The target is a bacterial Rieske domain-containing protein: MGMDRHMDQRPGRMGRRSFLDYLFGTGLAALAGAMLYPILHYLVPPKVKEVTASSVVAAKAGDLAPNAGKIVAFGGKPAIVLRTPEGEVRAFTAVCTHLACTVQYRADFKHVWCACHDGHYDLHGQVLAGPPPRPLEEFKVTVKDDDVIISRG

The starting binder was a nanobody: QVQLVESGGGSVQPGESLRLSCQASGRVDLNFSTAWYRQAPGKQRELVARIFSSGYTVYGDSAWGRFTISRDNTRNTVYLQMTSLNVEDTAVYYCNGILAIDPDSGYIEEYWGRGTQVTVSS

Here is the predicted structure of the unmutated complex.
């Protein structure tokens, strides 16, 4: 039973130490990875999609009847796209300039209404009545094929 | 709860005037708006006029220049003064109320009266 033959024939003595070193090293790396990955993933939040896009497809023109309106997301905030009784398509912020409630289009009123505190805006976004201190910001509308596209002008 | 009671309906001849009343009872001290709608036989219900708690008014196409909505807050009563009536104004006139309950959620409650008949015939 030679010591040299021990090492060569049973690589476990040298190989056992080397094997244990590899097993220990790979195990520690796996543990470190398993512990670090969720920490790094949690600490590095995904970039919030604050939409920097200059435009969005808000609706299909065929889906927007005369004297109707629709709320869509634009720039992380609500926008209102409406078609006037005469057929013109316009778009505004849907954020009421009073206290930031979401406005709605009322077909029976034929204008924009904020139910929270009875704010009224005309079809040009101008204040008709109630507490809103300023008009709704208007967005540019482009109709391309059947897409109603809104953008900041 | 809000209840709406209409009165003042009846039969008149063309060119005559009529005043409808809608008295509200219950909780009307919030953002409460009151309106008149009408429905002629075979037609859809349409807005005639609405008055909001602010005093702002909205008129439907059929009411332009002939009808006036007004409010008496001390009696919780909303009036529709109709002038220059013609046979096309024949309809059931309904009082409608909208109460804004929660401004943060935009939740509203809508109330309807039973209606009052207006008939314009010679």
């Amino acid at each position: 039973m030679g010591m040299d033959r021990h090492m060569d024939q049973r690589p476990g003595r040298m190989g056992r130490r080397s094997f244990l070193d590899y097993l220990f090293g790979t195990g520690l790396a796996a543990l470190a990875g398993a512990m670090l990955y969720p920490i790094l993933h949690y600490l590095v939040p995904p970039k919030v999609k604050e939409v920097t896009a200059s435009s969005v497809v808000a609706a299909k023109a065929g889906d927007l009847a005369p004297n109707a309106g629709k709320i869509v997301a634009f720039g992380g905030k609500p926008a209102i796209v409406l078609r006037t009784p005469e057929g013109e398509v316009r778009a505004f912020t849907a954020v009421c300039t009073h206290l930031a409630c979401t406005v709605q289009y009322r077909a029976d009123f034929k204008h924009v209404w904020c139910a929270c505190h009875d704010g009224h805006y005309d079809l040009h976004g101008q204040v008709l009545a109630g507490p809103p201190p300023r008009p709704l910001e208007e967005f540019k509308v482009t109709v391309k094929d059947d897409d109603v596209i809104i953008s900041r002008g | 709860q809000v209840q709406l009671v209409e009165s003042g309906g009846g039969s008149v001849q063309p060119g005559e005037s009529l005043r409808l009343s809608c008295q509200a009872s219950g909780r009307v001290d919030l953002n409460f708006s009151t309106a008149w709608y009408r429905q002629a036989p075979g037609k859809q219900r349409e807005l005639v006029a609405r008055i909001f708690s602010s005093g702002y008014t909205v008129y439907g196409d059929s009411a332009w220049g002939r009808f006036t909505i007004s409010r008496d807050n001390t009696r919780n009563t909303v009036y529709l003064q109709m002038t220059s009536l013609n046979v096309e104004d024949t309809a059931v006139y309904y009082c409608n109320g909208i109460l804004a309950i929660d401004p943060d959620s935009g939740y509203i409650e809508e109330y309807w009266g039973r209606g009052t008949q207006v008939t314009v015939s010679s």

The site spanned strands and loops of the target, with the rings of F109, W113, H117 and H120 among the charged R106, D108, K110 and D118. The nanobody initially relied on CDR2, where R50 and V58 rested against target F109 and the aromatic F52 and Y56 covered neighbouring surface. From the framework, Y37 hydrogen-bonded to target D108, L47 lay against the same residue, and D61 formed a salt bridge with target K110.

Numbering is sequential along each chain and follows no antibody scheme. All structures and binding effects here were computed, not measured.

The first candidate combined F52L, Y56F and I108T, and its predicted affinity was far lower. Binder F52 had nestled against target F109, W113, D118 and H120, and Y56 against H120, L128 and A129, while I108 in CDR3 only grazed W113 and A115. The variant could not be placed reliably. Losing the ring at 52 may have mattered, but no substitution could be blamed individually.

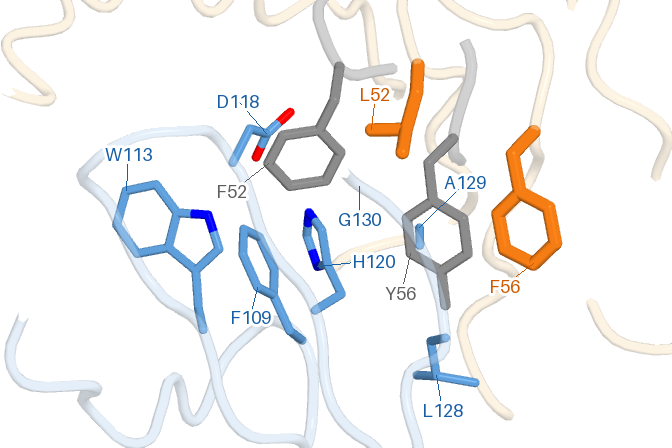
F52L and Y56F, with old side chains gray, new ones orange, and target residues including F109, W113, H120 and L128 blue. The close-ups each come from a single predicted structure, whose polar contacts are dashed; the text counts only contacts that most of the models share.

P103K, in CDR3, left predicted affinity about the same. The proline had brushed target C116 and H117, and the lysine touched C101 and C116 just as lightly, so little seemed to be at stake. The starting design stayed in place.

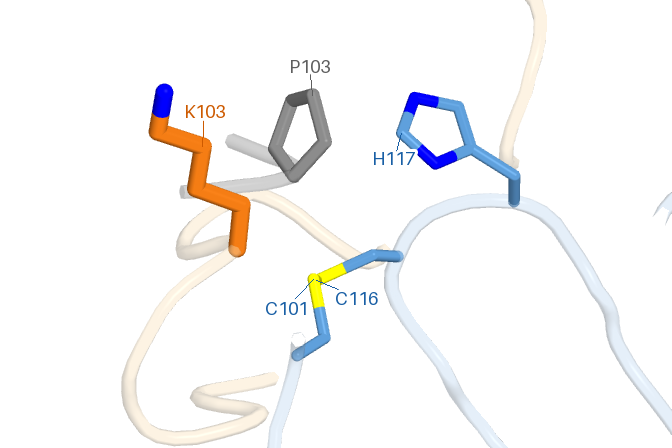
P103K beside target C101, C116 and H117.

On its own, F52Q was predicted to be very harmful. It put a flexible, polar amide where a phenyl ring had met target F109, W113, D118 and H120, and no dependable binding geometry emerged. This ring-rich patch probably preferred a nonpolar partner.

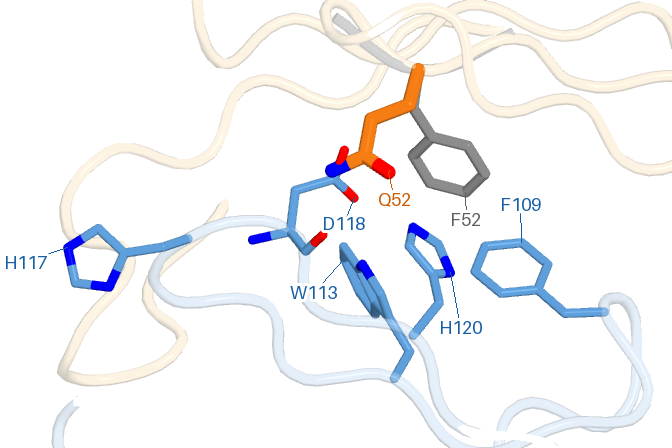
F52Q overlaid on the earlier pose, with target F109, W113, D118 and H120.

Pairing Y56N with D104M gave much lower predicted affinity and no trustworthy model of the complex. Asparagine may have been too short to replace the tyrosine against target H120, L128 and A129. Binder D104 had only skimmed target C116, although a cost from the methionine could not be excluded.

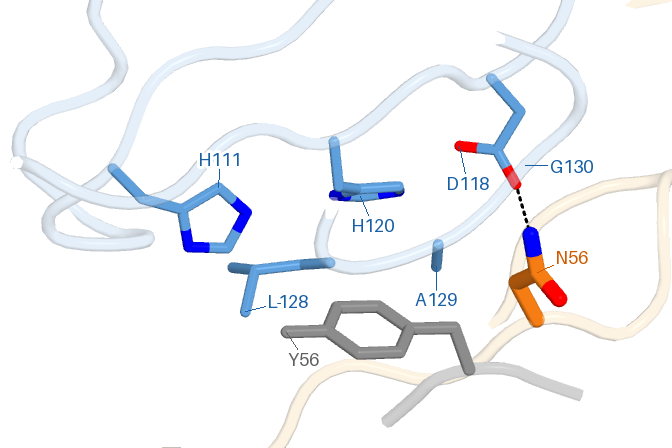
Y56N with target H120, L128, A129 and their neighbours.

Together, R50K, F52N and P103T were predicted to be harmful. The lysine kept the charge at 50, but two side chains that had leaned on target F109 changed at once, along with the lightly engaged proline. A small polar residue at 52 plausibly gave up useful packing, though the new contacts were too uncertain to tell.

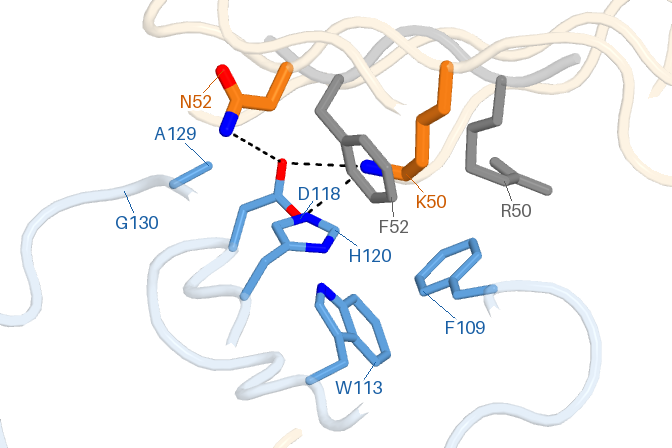
F52N and R50K near target F109, W113, D118 and H120.

Predicted affinity was lower for the next candidate, which carried F52L and Y56N. Both CDR2 rings that had met target H120 were replaced by smaller side chains, and the nanobody found no convincing position. The likely cost was lost coverage of the surface running from target F109 to A129.

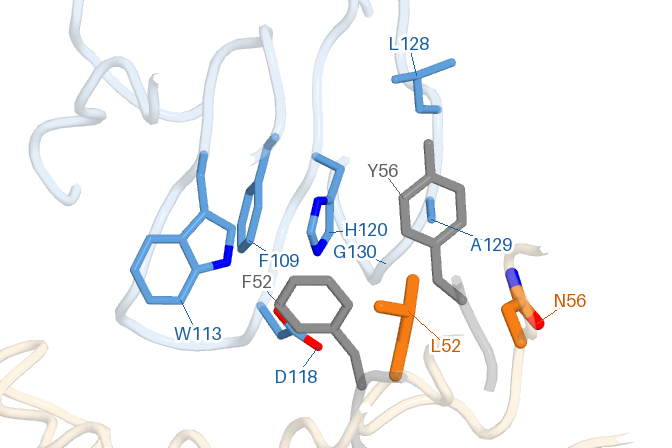
F52L and Y56N with target F109, W113, H120, L128 and A129.

A candidate bearing V58E, A100F and G106R had far lower predicted affinity. Binder V58 had sat against target F109, A100 had no consistent partner, and G106 lay at the edge of target A115 and C116. Charge beside a phenyl ring or added bulk in CDR3 could have been responsible, but there was no reliable structure to distinguish them.

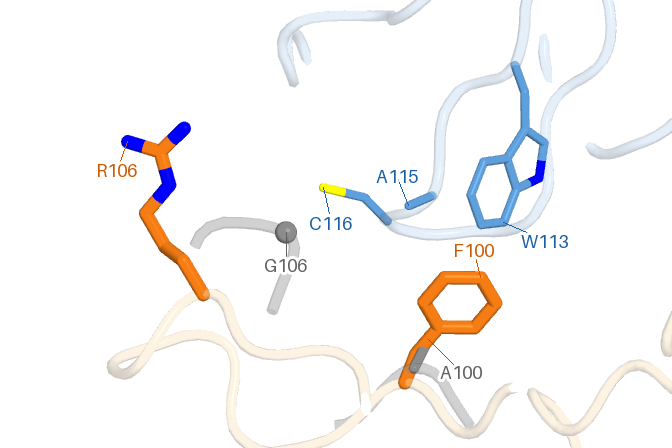
G106R and A100F overlaid on the earlier pose, with target W113, A115 and C116.

D104L was predicted to be harmless but offered no gain, and it was not kept. The aspartate had grazed target C116, and the leucine made only glancing contact with C101 and C116, apparently burying too little surface to help.

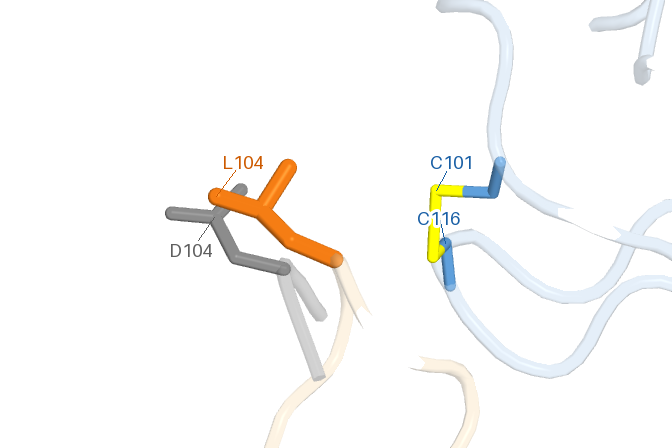
D104L beside target C101 and C116.

Next came N31L in CDR1 with I108V in CDR3, and predicted affinity was higher. Binder N31 had faintly touched target residues A115 through D118, whereas L31 had no steady partner. The smaller V108 settled against target W113, which isoleucine had only brushed. Elsewhere, binder I98 joined it on W113, and binder F32 gained packing against target H117 and D118. Closer nonpolar contact with the broad tryptophan ring may explain the gain, though neither substitution was tested alone. Both were carried forward in the best design so far.

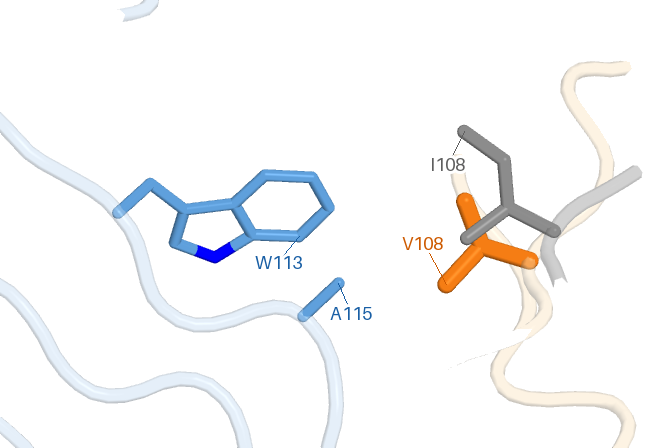
I108V with target W113 and A115.

On that new background, D104I was predicted to be very harmful, leaving no credible bound arrangement. The aspartate's faint contacts with target C101 and C116 did not explain this. Isoleucine branches close to the backbone and might have strained the loop where leucine had not, but the two were tried in different designs.

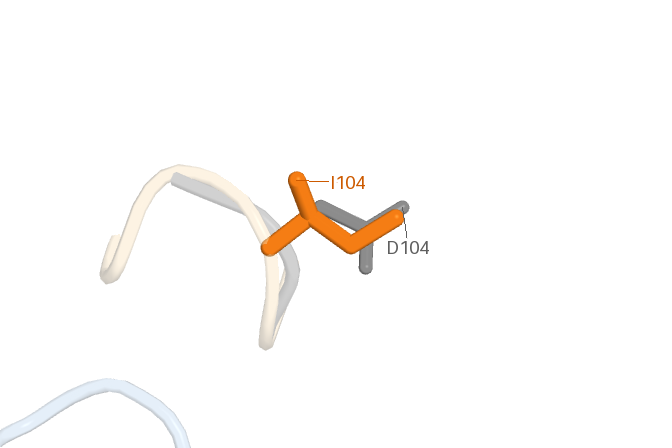
D104I overlaid on the earlier pose, with no target residue near enough to draw.

With Y56K as the only substitution, predicted affinity was far lower. The tyrosine had lain against target L128 and A129, and the lysine variant could not be positioned with confidence. In this setting, a flexible charged chain seemed a poor replacement for the ring.

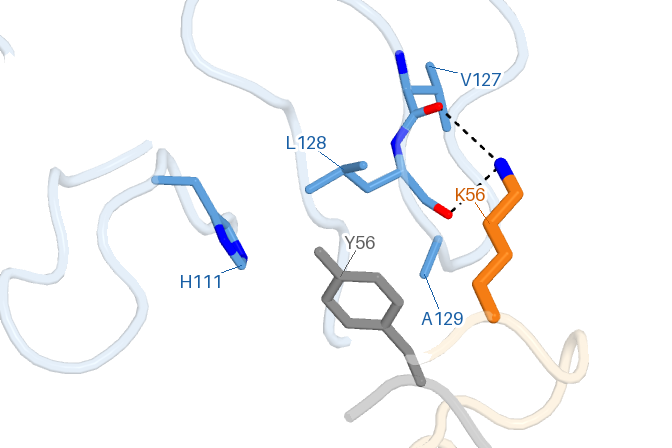
Y56K near target H111, V127, L128 and A129.

The combination of F52V, Y56K and P103R was predicted to be helpful, and all three entered the best design so far. Where binder F52 had contacted target F109, D118 and H120, valine kept only H120, but neighbouring S53 now hydrogen-bonded to target D118 through both backbone and side chain. Binder K56 packed against target A129 and hydrogen-bonded to the backbone of L128. R103 rested on target H117, as the proline had by this stage.

Binder Y37 also gained packing against target D108, and a close approach between the positive charges of binder R50 and target R106 disappeared. Binder F32 and L47 lost their packing on target H117 and D108, respectively. Since Y56K alone had been very harmful in the predictions, its effect evidently depended on its companions. Perhaps the smaller, still nonpolar valine let CDR2 settle where its polar groups could find partners.

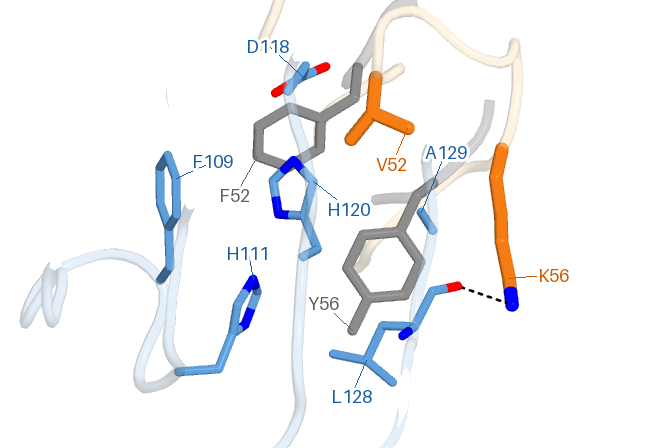
F52V and Y56K with target F109, D118, H120, L128 and A129.

F32Q, in CDR1, gave higher predicted affinity and was kept. The phenylalanine had pressed against target W113 and D118. Glutamine retained the D118 contact and added a hydrogen bond to the backbone of target A115, while binder L47 gained packing on target F109. With binder I98 and V108 already covering W113, an amide able to reach the target's backbone was probably more useful than another ring.

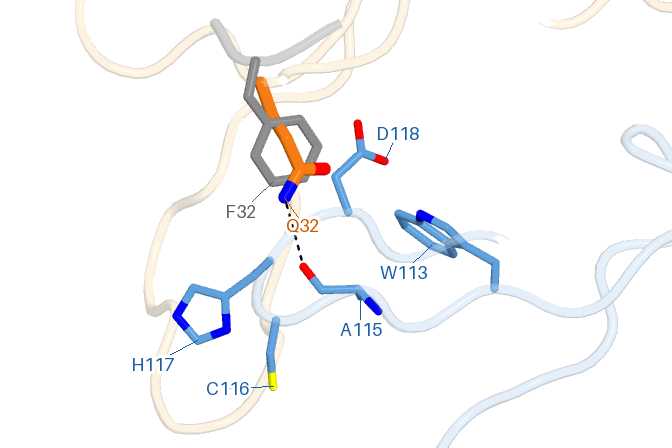
F32Q beside target W113, A115, C116, H117 and D118.

Applying V52F and D104I to this design made predicted affinity much lower, with no well-defined complex. Binder V52 had rested on target H120, and D104 had been only loosely near C101 and C116. Because D104I had already been damaging alone, this said little about the restored phenylalanine.

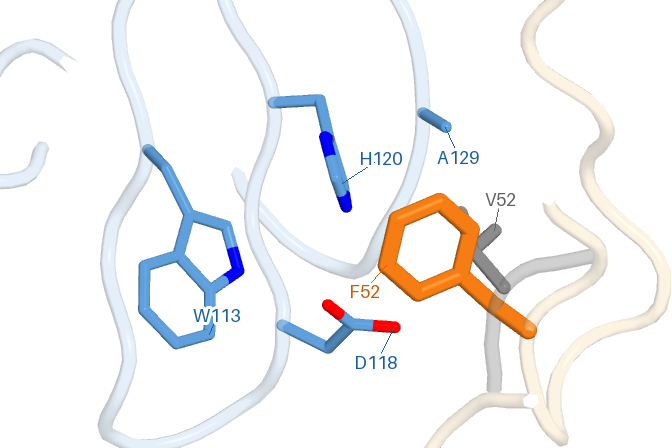
V52F overlaid on the earlier pose, with target W113, D118, H120 and A129.

The trio V52F, D104Y and E110D was predicted to be very harmful. Binder E110 had formed a salt bridge with target R106, which the shorter aspartate might have struggled to reach. Larger side chains at 52 and 104 could also have disturbed the fit near target H120 and C116, but the variant's placement was too uncertain to say.

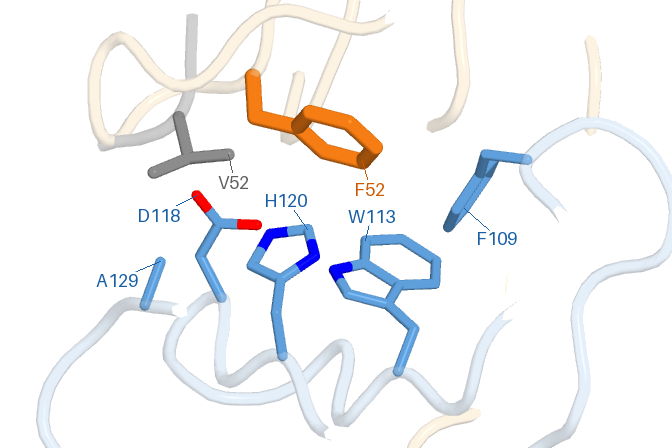
V52F among target F109, W113, D118, H120 and A129.

For V52F with A100L and R103P, predicted affinity was far lower, and the nanobody shifted on the target. Binder F52 regained target F109, W113, D118 and H120, and L100 reached A115 and C116. Binder P103 exchanged the arginine's H117 contact for packing on target C116 and a backbone-to-backbone hydrogen bond with T102. Binder R50 gained a salt bridge to target D108.

However, binder Y37 lost its hydrogen bond to D108. Binder Q32, now lying against target W113 and A115, lost both its hydrogen bond to the A115 backbone and its D118 contact. The added contacts apparently did not compensate for the arrangement they displaced.

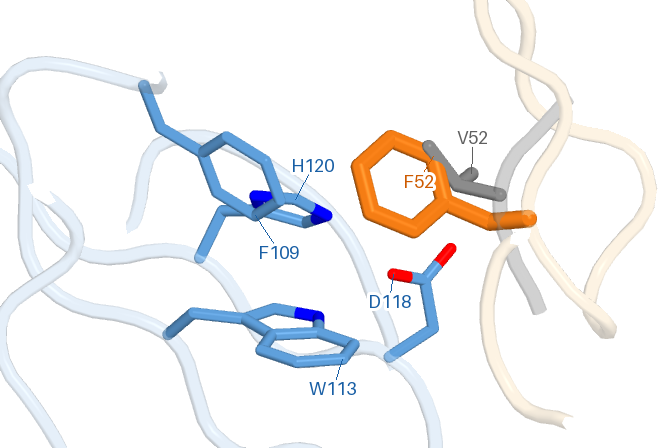
V52F with the old binder overlaid on the new pose, near target F109, W113, D118 and H120.

The best design overall carried N31L, F32Q, F52V, Y56K, P103R and I108V, with a confidently modelled interface and far higher predicted affinity than the start: QVQLVESGGGSVQPGESLRLSCQASGRVDLLQSTAWYRQAPGKQRELVARIVSSGKTVYGDSAWGRFTISRDNTRNTVYLQMTSLNVEDTAVYYCNGILAIDRDSGYVEEYWGRGTQVTVSS

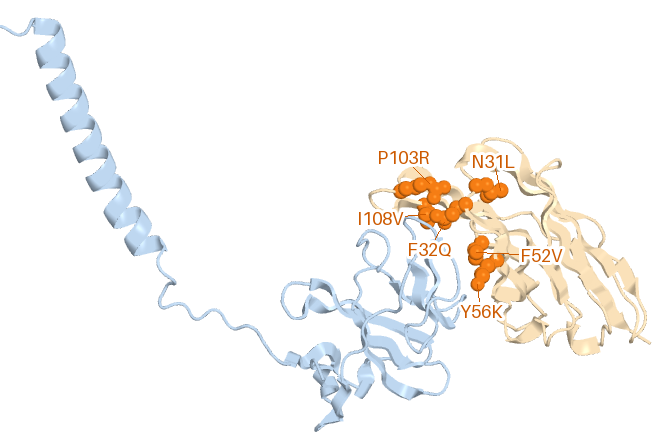
The final complex, with the target pale blue, the binder pale orange and side chains that differ from the start as orange spheres.

For this target, the predictions favoured packing against its rings, supported by well-placed polar contacts. Aliphatic I98 and V108 covered target W113, L47 and R50 met F109, V52 met H120, and R103 lay against H117. On the polar side, binder Q32 hydrogen-bonded to the target's A115 backbone, S53 to D118 and Y37 to D108, while the binder's acidic D61 and E110 paired with target K110 and R106. Glutamine at 32 was the only gain isolated to a single substitution.

The predictions also favoured choosing binder positions 52 and 56 together: either phenylalanine with tyrosine or, better, valine with lysine in the company of R103. They argued against polar amides at 52, lysine at 56 on its own and isoleucine at 104, and against combinations that added bulk at the expense of established hydrogen bonds.